Student: The target is a lysozyme from a protostome animal: MFSKLLILAALLGTTLANTCLHCICQVESGCKPIGCHMDVGSLSCGYYQIKLPYYEDCGQPGKRSGESTETAWKRCANEYSCATTCVENYIKRYGFECPGKGSCQKTARIHNGGPRGCQNSGTEGYWNKVHSCCGCS

The starting binder is this nanobody: EVQLVESGGGLVQPGRSLTLSCAASGFTFSKAGMGWYRQAPGKQRELVAAIYITTTRYADSVKGRFTISRDNAKNSIYLQMNSLRPEDTALYYCAALVYEGGEFTLYWGQGTQVTVSS

Structure prediction before any mutation:
């Protein structure tokens, strides 16, 4: 009886240390700088599997003067702090499309499905994966 | 405590202009996304405009007529509403999207009424 509760508490303790964004990172890439891979007709890159239009919408963090957007995107997506900033900016920009949802649900569904992700039933499965990782709302 | 206080609503004739204001407190204003929603009688609340830093978004129904702006020194946002139409009649809410403690929270004001009628 106590050993099962201790095992559950330890597992919950490690998952409770996980933030919403960490769990999105985990679901997308195992939270690793995995480079770019083709995903549904276009490349997705890095820790959060960010696509080029997403990088453009998040304000292009880390882009250098005179540098192409594609080079900056690929570099940023594979740097944890830059990629995390991009996701935060994206949600600050589009989170207004998702009133009435909890913080992590809006974040996950907008990240997965874009500005209309909360109205797209196709993002519910993605949200369930993120929720299972963090227990976040 | 987060507070959002709207002002500037009123009764105006079609084709006229209004400026709504929202004064904010209780969070780091410069780091928040800010926006305006509206709710007409019997309808769901809808996004009108949002601003984060200098990036703006507008509902299709208001593009070219409404302009959102922010003034970080005054902790305020504004909605300039030009060429007002009867269908713009609604209760207008200021909103803030604040990221703190690992969470995004959407805060609302009490609203200011805009009525466009001859």
């Amino acid at each position: 009886m106590f050993s099962k509760l201790l095992i559950l508490a330890a597992l919950l303790g490690t998952t409770l240390a996980n933030t919403c964004l960490h769990c999105i990172c985990q679901v997308e890439s195992g939270c690793k700088p995995i480079g770019c891979h083709m995903d549904v007709g276009s490349l997705s890159c890095g820790y959060y599997q960010i696509k080029l239009p997403y990088y453009e919408d998040c304000g292009q963090p880390g882009k250098r003067s005179g540098e192409s957007t594609e080079t900056a995107w690929k570099r940023c997506a594979n740097e944890y702090s830059c990629a995390t900033t991009c996701v935060e900016n994206y949600i600050k920009r589009y989170g207004f499309e998702c009133p009435g949802k909890g913080s992590c649900q809006k974040t996950a569904r907008i990240h997965n499905g874009g500005p209309r992700g909360c109205q797209n039933s196709g993002t519910e499965g993605y949200w369930n994966k993120v929720h299972s990782c963090c227990g976040c709302s | 405590e987060v507070q959002l206080v709207e002002s500037g609503g009123g009764l105006v004739q079609p084709g006229r202009s209004l400026t709504l204001s929202c004064a904010a407190s209780g969070f780091t204003f410069s780091k928040a996304g800010m926006g305006w929603y509206r709710q007409a009688p019997g309808k769901q609340r809808e996004l009108v405009a949002a601003i984060y830093i200098t990036t703006t978004r507008y509902a299709d129904s208001v593009k070219g007529r409404f302009t959102i702006s922010r003034d970080n020194a005054k902790n305020s946002i504004y909605l300039q509403m030009n060429s007002l139409r009867p269908e713009d009649t609604a209760l207008y809410y200021c909103a803030a999207l604040v990221y703190e403690g690992g969470e995004f929270t959407l805060y609302w004001g009490q609203g200011t009424q805009v009525t466009v009628s001859s």

How does it sit on the target?

Tutor: All structures and binding outcomes here are computed predictions, with no assay behind them. Numbering runs sequentially along each chain, not by an antibody scheme. The target's loop residue F96 lies among the binder's Y37, L47, A50, A95, L97 and L106, with Y37 hydrogen-bonding to its backbone. The binder's Y52, Y99 and F104 meet the neighbouring target helix, and binder R57 forms a salt bridge with target E97.

Student: Binder A50, in CDR2, touches target F96, while binder L97, in CDR3, touches target K92, G95 and F96. Is A50I+L97Y predicted to bind tighter, looser or the same?

Tutor: Much looser. No reliable binding position emerges. Both swaps add bulk around target F96, so crowding is plausible, though either could be responsible.

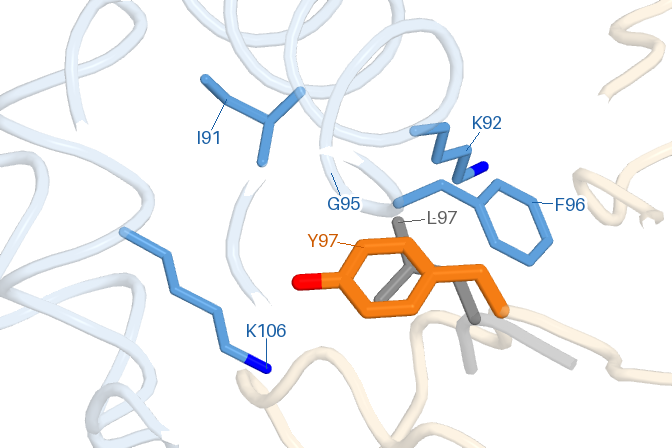
L97Y near target K92, G95 and F96, with the old side chain gray, the new one orange and target residues blue. Only one of the repeated predictions is pictured each time, with dashes for its possible hydrogen bonds; the text follows the consensus of the predictions, so the two can differ.

Student: Binder G35, in CDR1, only grazes target F96. With L97 changed too, does G35S+L97H make a stronger or weaker predicted binder than the start?

Tutor: A far weaker one, with no dependable placement. Both swaps add polarity, which may suit the target's phenyl ring poorly.

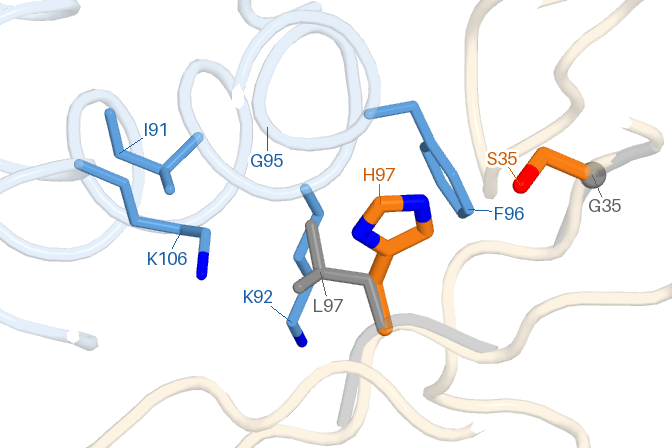
G35S+L97H overlaid on the earlier pose, near target G95 and F96.

Student: Binder F104, in CDR3, rests against target E88, I91 and K92, and its backbone hydrogen-bonds to target S103. Is F104Y a predicted gain, loss or neutral change?

Tutor: A large loss, leaving the contacts uncertain. The only addition is a hydroxyl, which this particular design may be unable to accommodate against the helix.

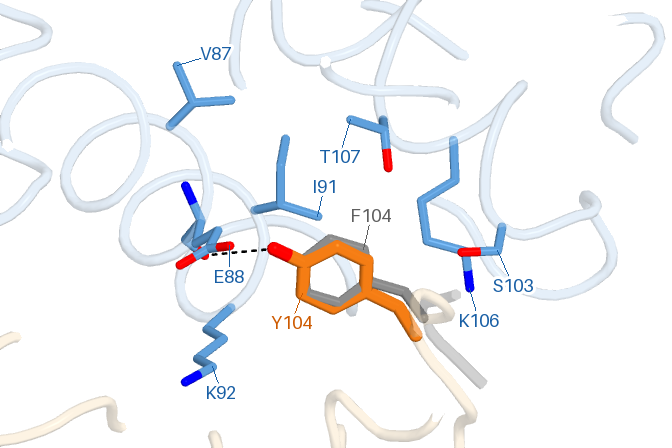
F104Y beside target E88, I91, K92 and S103.

Student: Binder Y52, in CDR2, lies against target N89 and K92 and hydrogen-bonds to both. Binder E103, in CDR3, touches target S103. Would Y52T+E103Q strengthen predicted binding?

Tutor: No, it would weaken sharply, with no convincing complex. Threonine may be too short to replace the ring, but its effect cannot be separated from the lost charge.

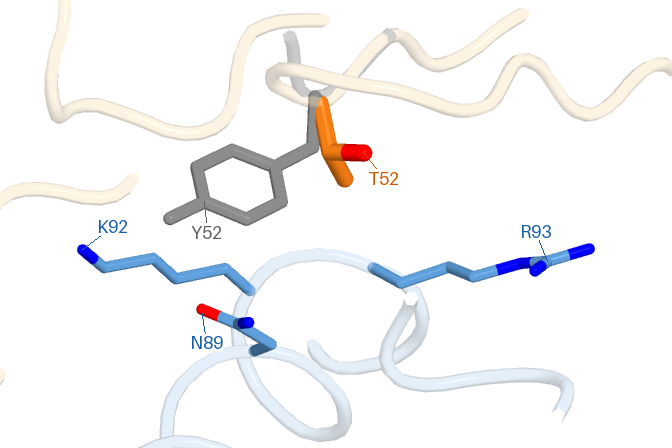
Y52T overlaid on the earlier pose, near target N89, K92 and R93.

Student: Binder A95, at the base of CDR3, touches target F96. Is the computed effect of A95Y on affinity positive, negative or null?

Tutor: Strongly negative, and the binder has no clear seat. Tyrosine probably fills the space that alanine leaves for the target's ring.

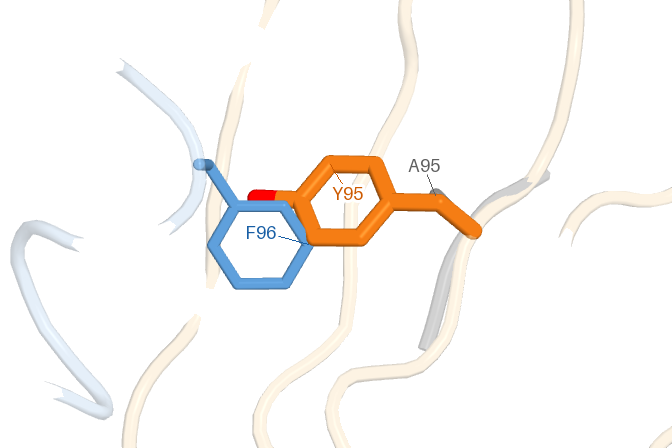
A95Y overlaid on the earlier pose, beside target F96.

Student: Y52K+L106I changes the binder's contact with target N89 and K92, plus a CDR3 leucine touching target F96 and P99. Does it weaken or strengthen the modelled association?

Tutor: It weakens it greatly, leaving no trustworthy contacts. Lysine may be repelled by target K92 and R93, and isoleucine's different branching may fit poorly.

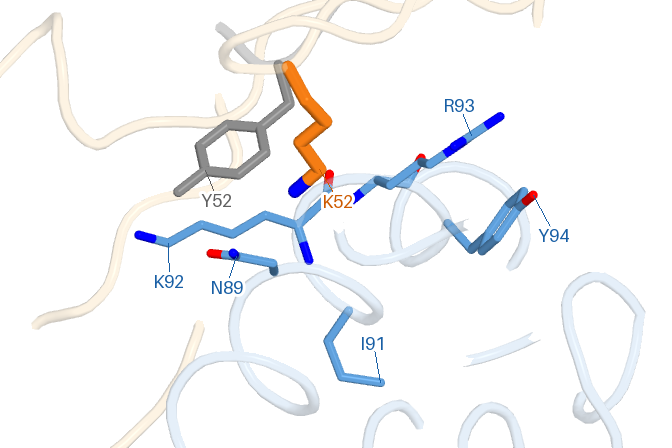
Y52K overlaid on the earlier pose, near target N89, K92 and R93.

Student: In the binder's CDR1, K31 hydrogen-bonds through its backbone to target K92, and G33 just brushes target K92 and F96. What is the predicted verdict on K31S+G33S: tighter, looser or the same?

Tutor: Tighter, making this the best design so far. Binder S31 has no lasting contact, but S33 now rests on target F96, perhaps filling a small gap. Binder Y52 trades packing against target N89 for R93, binder L97 reaches target K106, and binder Y99 gains a hydrogen bond to target E88. The interface seems to resettle, and neither swap can take sole credit.

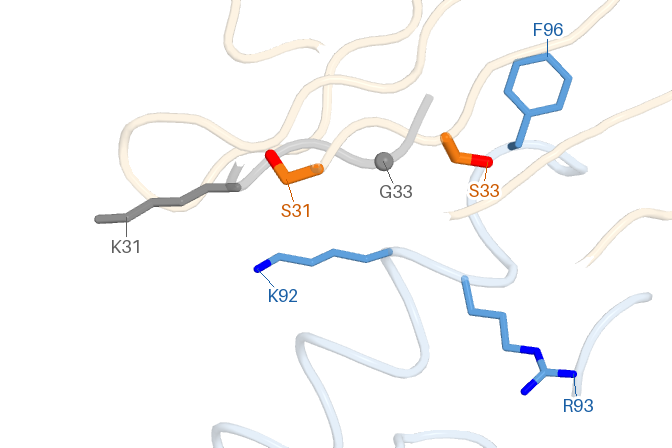
K31S+G33S near target K92, R93 and F96.

Student: Both serines carry forward, then. Binder A50 touches target F96, and binder Y52 now touches target K92 and R93. Is A50W+Y52E expected to be a stronger or weaker binder?

Tutor: Far weaker, with no settled arrangement. Glutamate might seem suited to those positive neighbours, but it sacrifices the ring, and tryptophan probably crowds target F96.

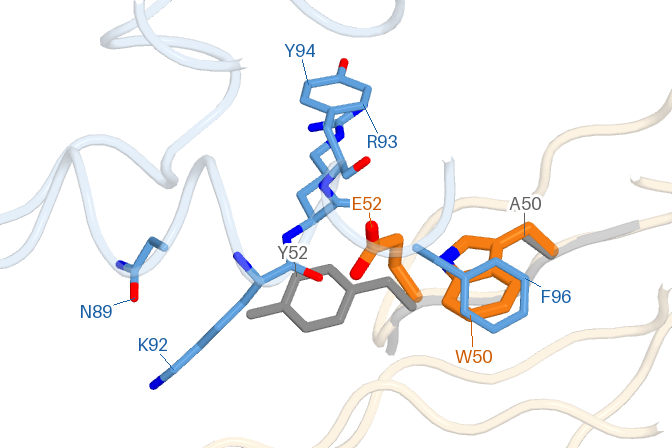
A50W+Y52E overlaid on the earlier pose, near target K92, R93 and F96.

Student: Binder R57, in CDR2, pairs with target E97 but sits near the positive target R116. Binder Y99, in CDR3, hydrogen-bonds to target E88 and touches target K92. Is R57Y+Y99A a computed gain, loss or neutral change?

Tutor: A heavy loss, and the placement becomes unreliable. Giving up the salt bridge and the tyrosine's contacts probably outweighs any relief from repulsion.

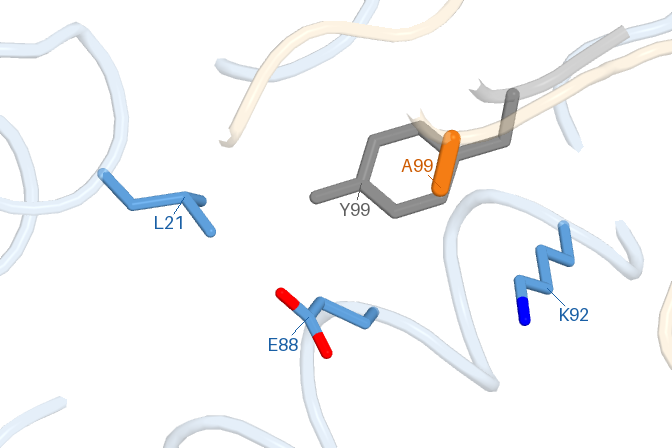
Y99A near target L21, E88 and K92.

Student: Binder G35 still hardly meets target F96. Would G35K make predicted binding stronger?

Tutor: No, much weaker, without a credible bound position. A long, charged side chain probably has no room beside that ring.

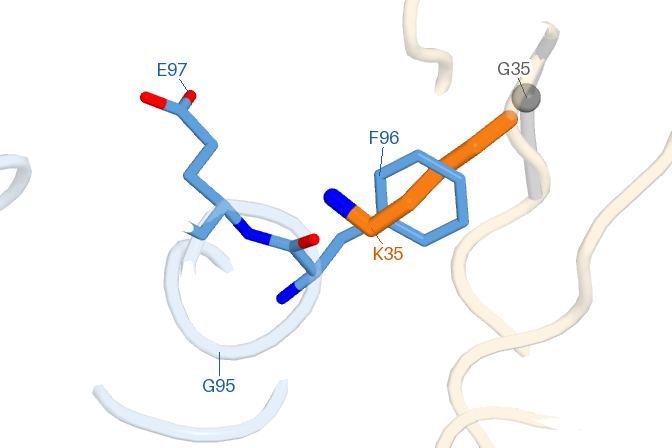
G35K overlaid on the earlier pose, near target G95, F96 and E97.

Student: Binder L97 touches target G95, F96 and K106, and binder E103 hydrogen-bonds to target S103. Is L97F+E103D positive, negative or null for modelled affinity?

Tutor: Very negative, with no dependable contacts to inspect. Phenylalanine may be too broad and rigid, or the shorter aspartate may miss its partner.

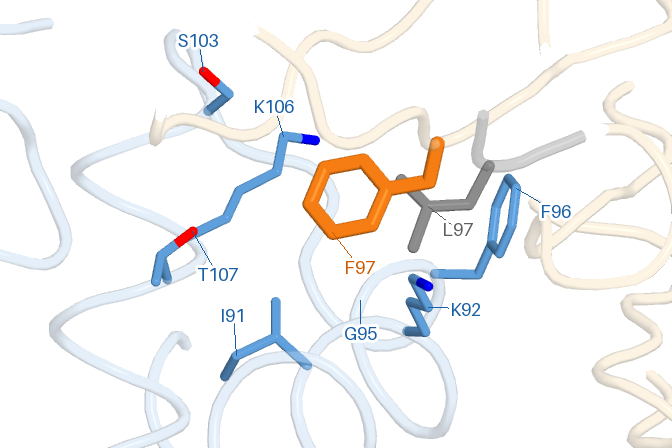
L97F near target G95, F96 and K106.

Student: Binder S33 touches target F96, while binder F104 meets target I91, K92, S103 and K106. Does S33I+F104Y weaken or strengthen the predicted association?

Tutor: It weakens it severely, and the geometry is uncertain. Isoleucine may crowd target F96, but F104Y alone also hurts the starting design, so the blame is unclear.

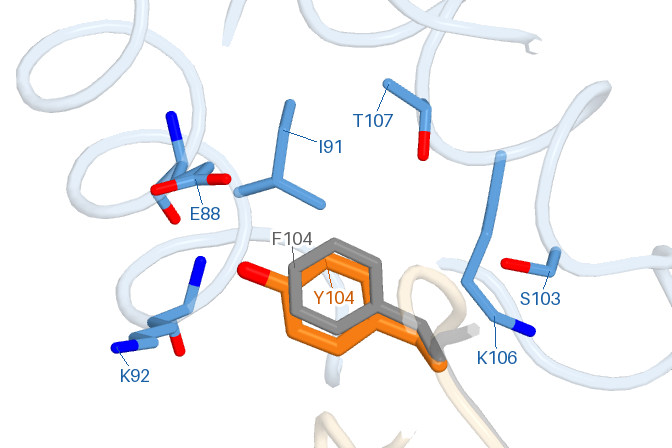
F104Y overlaid on the earlier pose, near target I91, K92 and K106.

Student: S33L+Y52Q replaces the binder's serine against target F96 and its tyrosine against target K92 and R93. Is this candidate predicted to be stronger or weaker?

Tutor: Much weaker, with no well-defined complex. Leucine may be too large, and glutamine lacks tyrosine's flat packing surface.

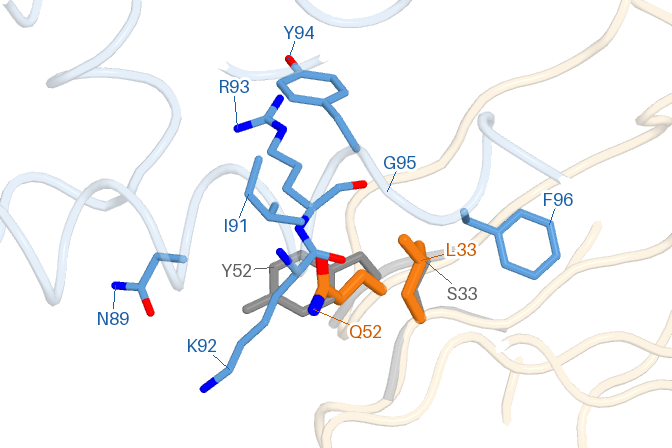
S33L+Y52Q overlaid on the earlier pose, near target K92, R93 and F96.

Student: Binder I53, in CDR2, has no persistent target contact, and binder F104 still meets target I91, K92, S103 and K106. Is I53G+F104Y a predicted gain, loss or neutral change?

Tutor: A gain, and both swaps join the best design so far. Binder Y104 hydrogen-bonds to the backbone of target E88 while keeping contact with target I91, K92 and S103. Since the same tyrosine appears in two losing candidates, its value seems to depend on context. Glycine might let CDR2 adjust, but the contacts do not explain its role.

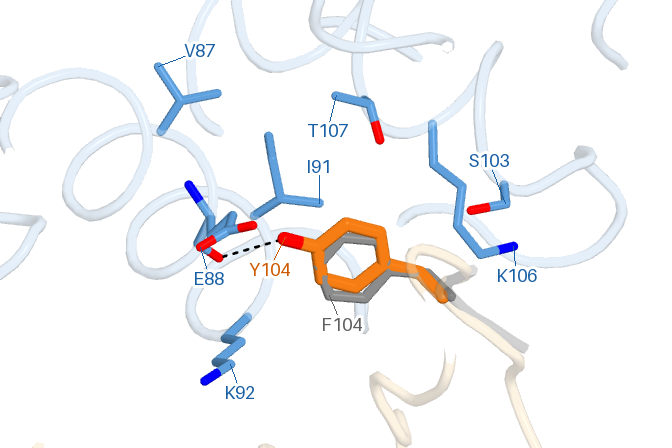
F104Y beside target E88, I91, K92 and S103.

Student: Y104W replaces that binder tyrosine, with its bond to target E88. Is modelled binding tighter, looser or the same?

Tutor: Far looser. Tryptophan touches target E88, I91, K92 and K106 and keeps the backbone bond to target S103, but the bond to E88 is gone. Binder L47, L97 and Y99 also lose contact with target E97, K106 and K92, respectively, suggesting that the bigger ring disturbs the wider fit.

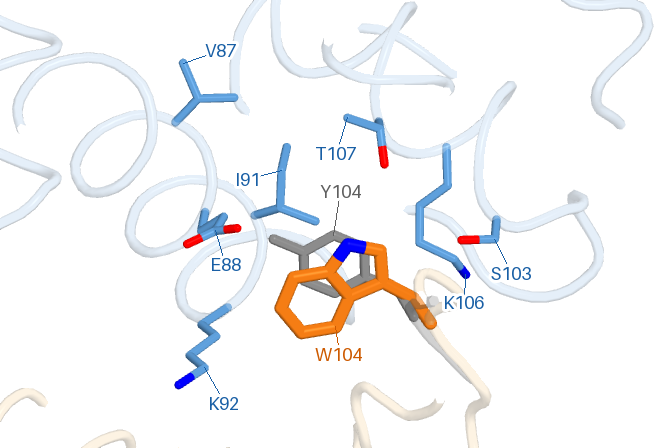
Y104W near target E88, I91, K92 and K106.

Student: Binder L106 lies against target F96 and P99. Would L106F be expected to strengthen binding?

Tutor: Yes, and it carries forward. Phenylalanine keeps both partners, although binder L97 loses a contact with target K92. An aromatic face probably fits the target's phenyl and proline rings better, and here a single swap earns the credit.

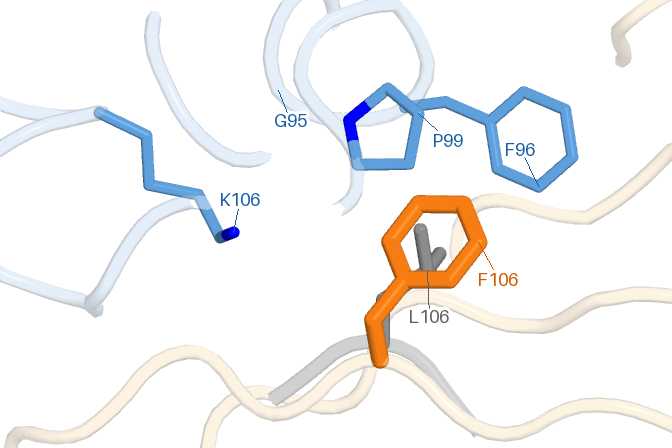
L106F beside target F96 and P99.

Student: Binder S33 touches target F96, and binder R57 pairs with target E97 near target R116. Is the predicted effect of S33D+R57E positive, negative or null?

Tutor: Strongly negative, with no reliable placement. Aspartate would put a charge against a nonpolar ring, and glutamate would likely turn the salt bridge into repulsion.

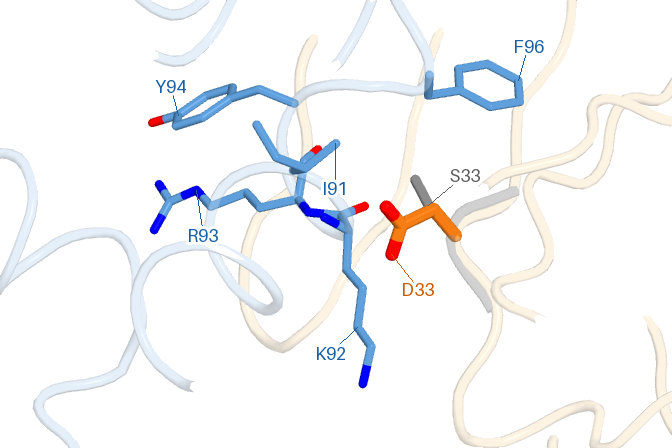
S33D overlaid on the earlier pose, near target K92, R93 and F96.

Student: Binder E103 touches and hydrogen-bonds to target S103. Does E103L weaken or strengthen the computed association?

Tutor: Neither appreciably, so glutamate stays. Leucine keeps the contact without the hydrogen bond, which suggests that bond contributes little.

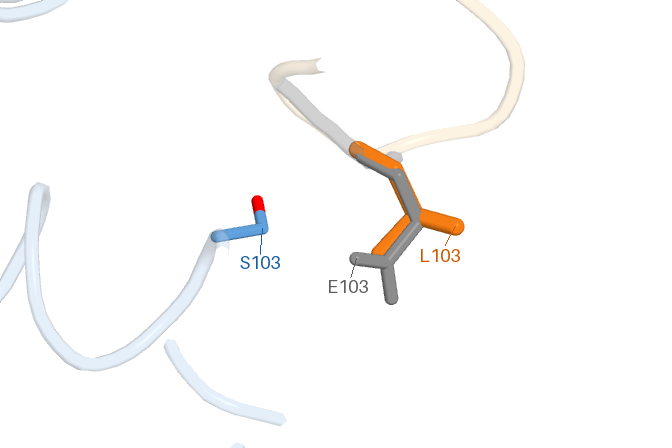
E103L beside target S103.

Student: Which design is best overall?

Tutor: The one carrying K31S+G33S+I53G+F104Y+L106F. It has a confidently modelled interface and is predicted to bind far better than the start: EVQLVESGGGLVQPGRSLTLSCAASGFTFSSASMGWYRQAPGKQRELVAAIYGTTTRYADSVKGRFTISRDNAKNSIYLQMNSLRPEDTALYYCAALVYEGGEYTFYWGQGTQVTVSS

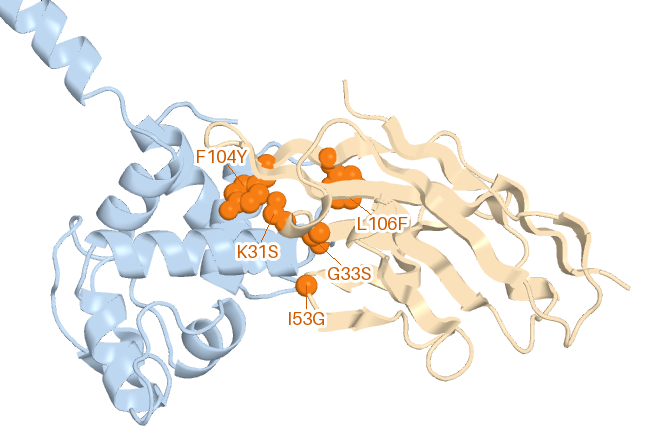
The final complex, with the target pale blue, the binder pale orange and side chains that differ from the start as orange spheres.

Student: What does this target want from a binder?

Tutor: The predictions favor a snug, uncharged pocket for target F96. On the binder, that means small residues at 33, 35, 50 and 95, leucines at 47 and 97, Y37 bonding to the target's backbone, and F106 joining W108 against target P99. Along the target helix from E88 to R93, they favor binder tyrosines at 52 and 99, and also at 104 when S31, S33 and G53 accompany it. Binder R57 supplies a positive partner for target E97, while binder position 103 accepts glutamate or leucine.

They argue against bulk or charge at the pocket's small positions, and against tryptophan at binder position 104. Replacing binder Y52, R57, L97 or Y99 also looks risky, though that evidence comes entirely from paired swaps.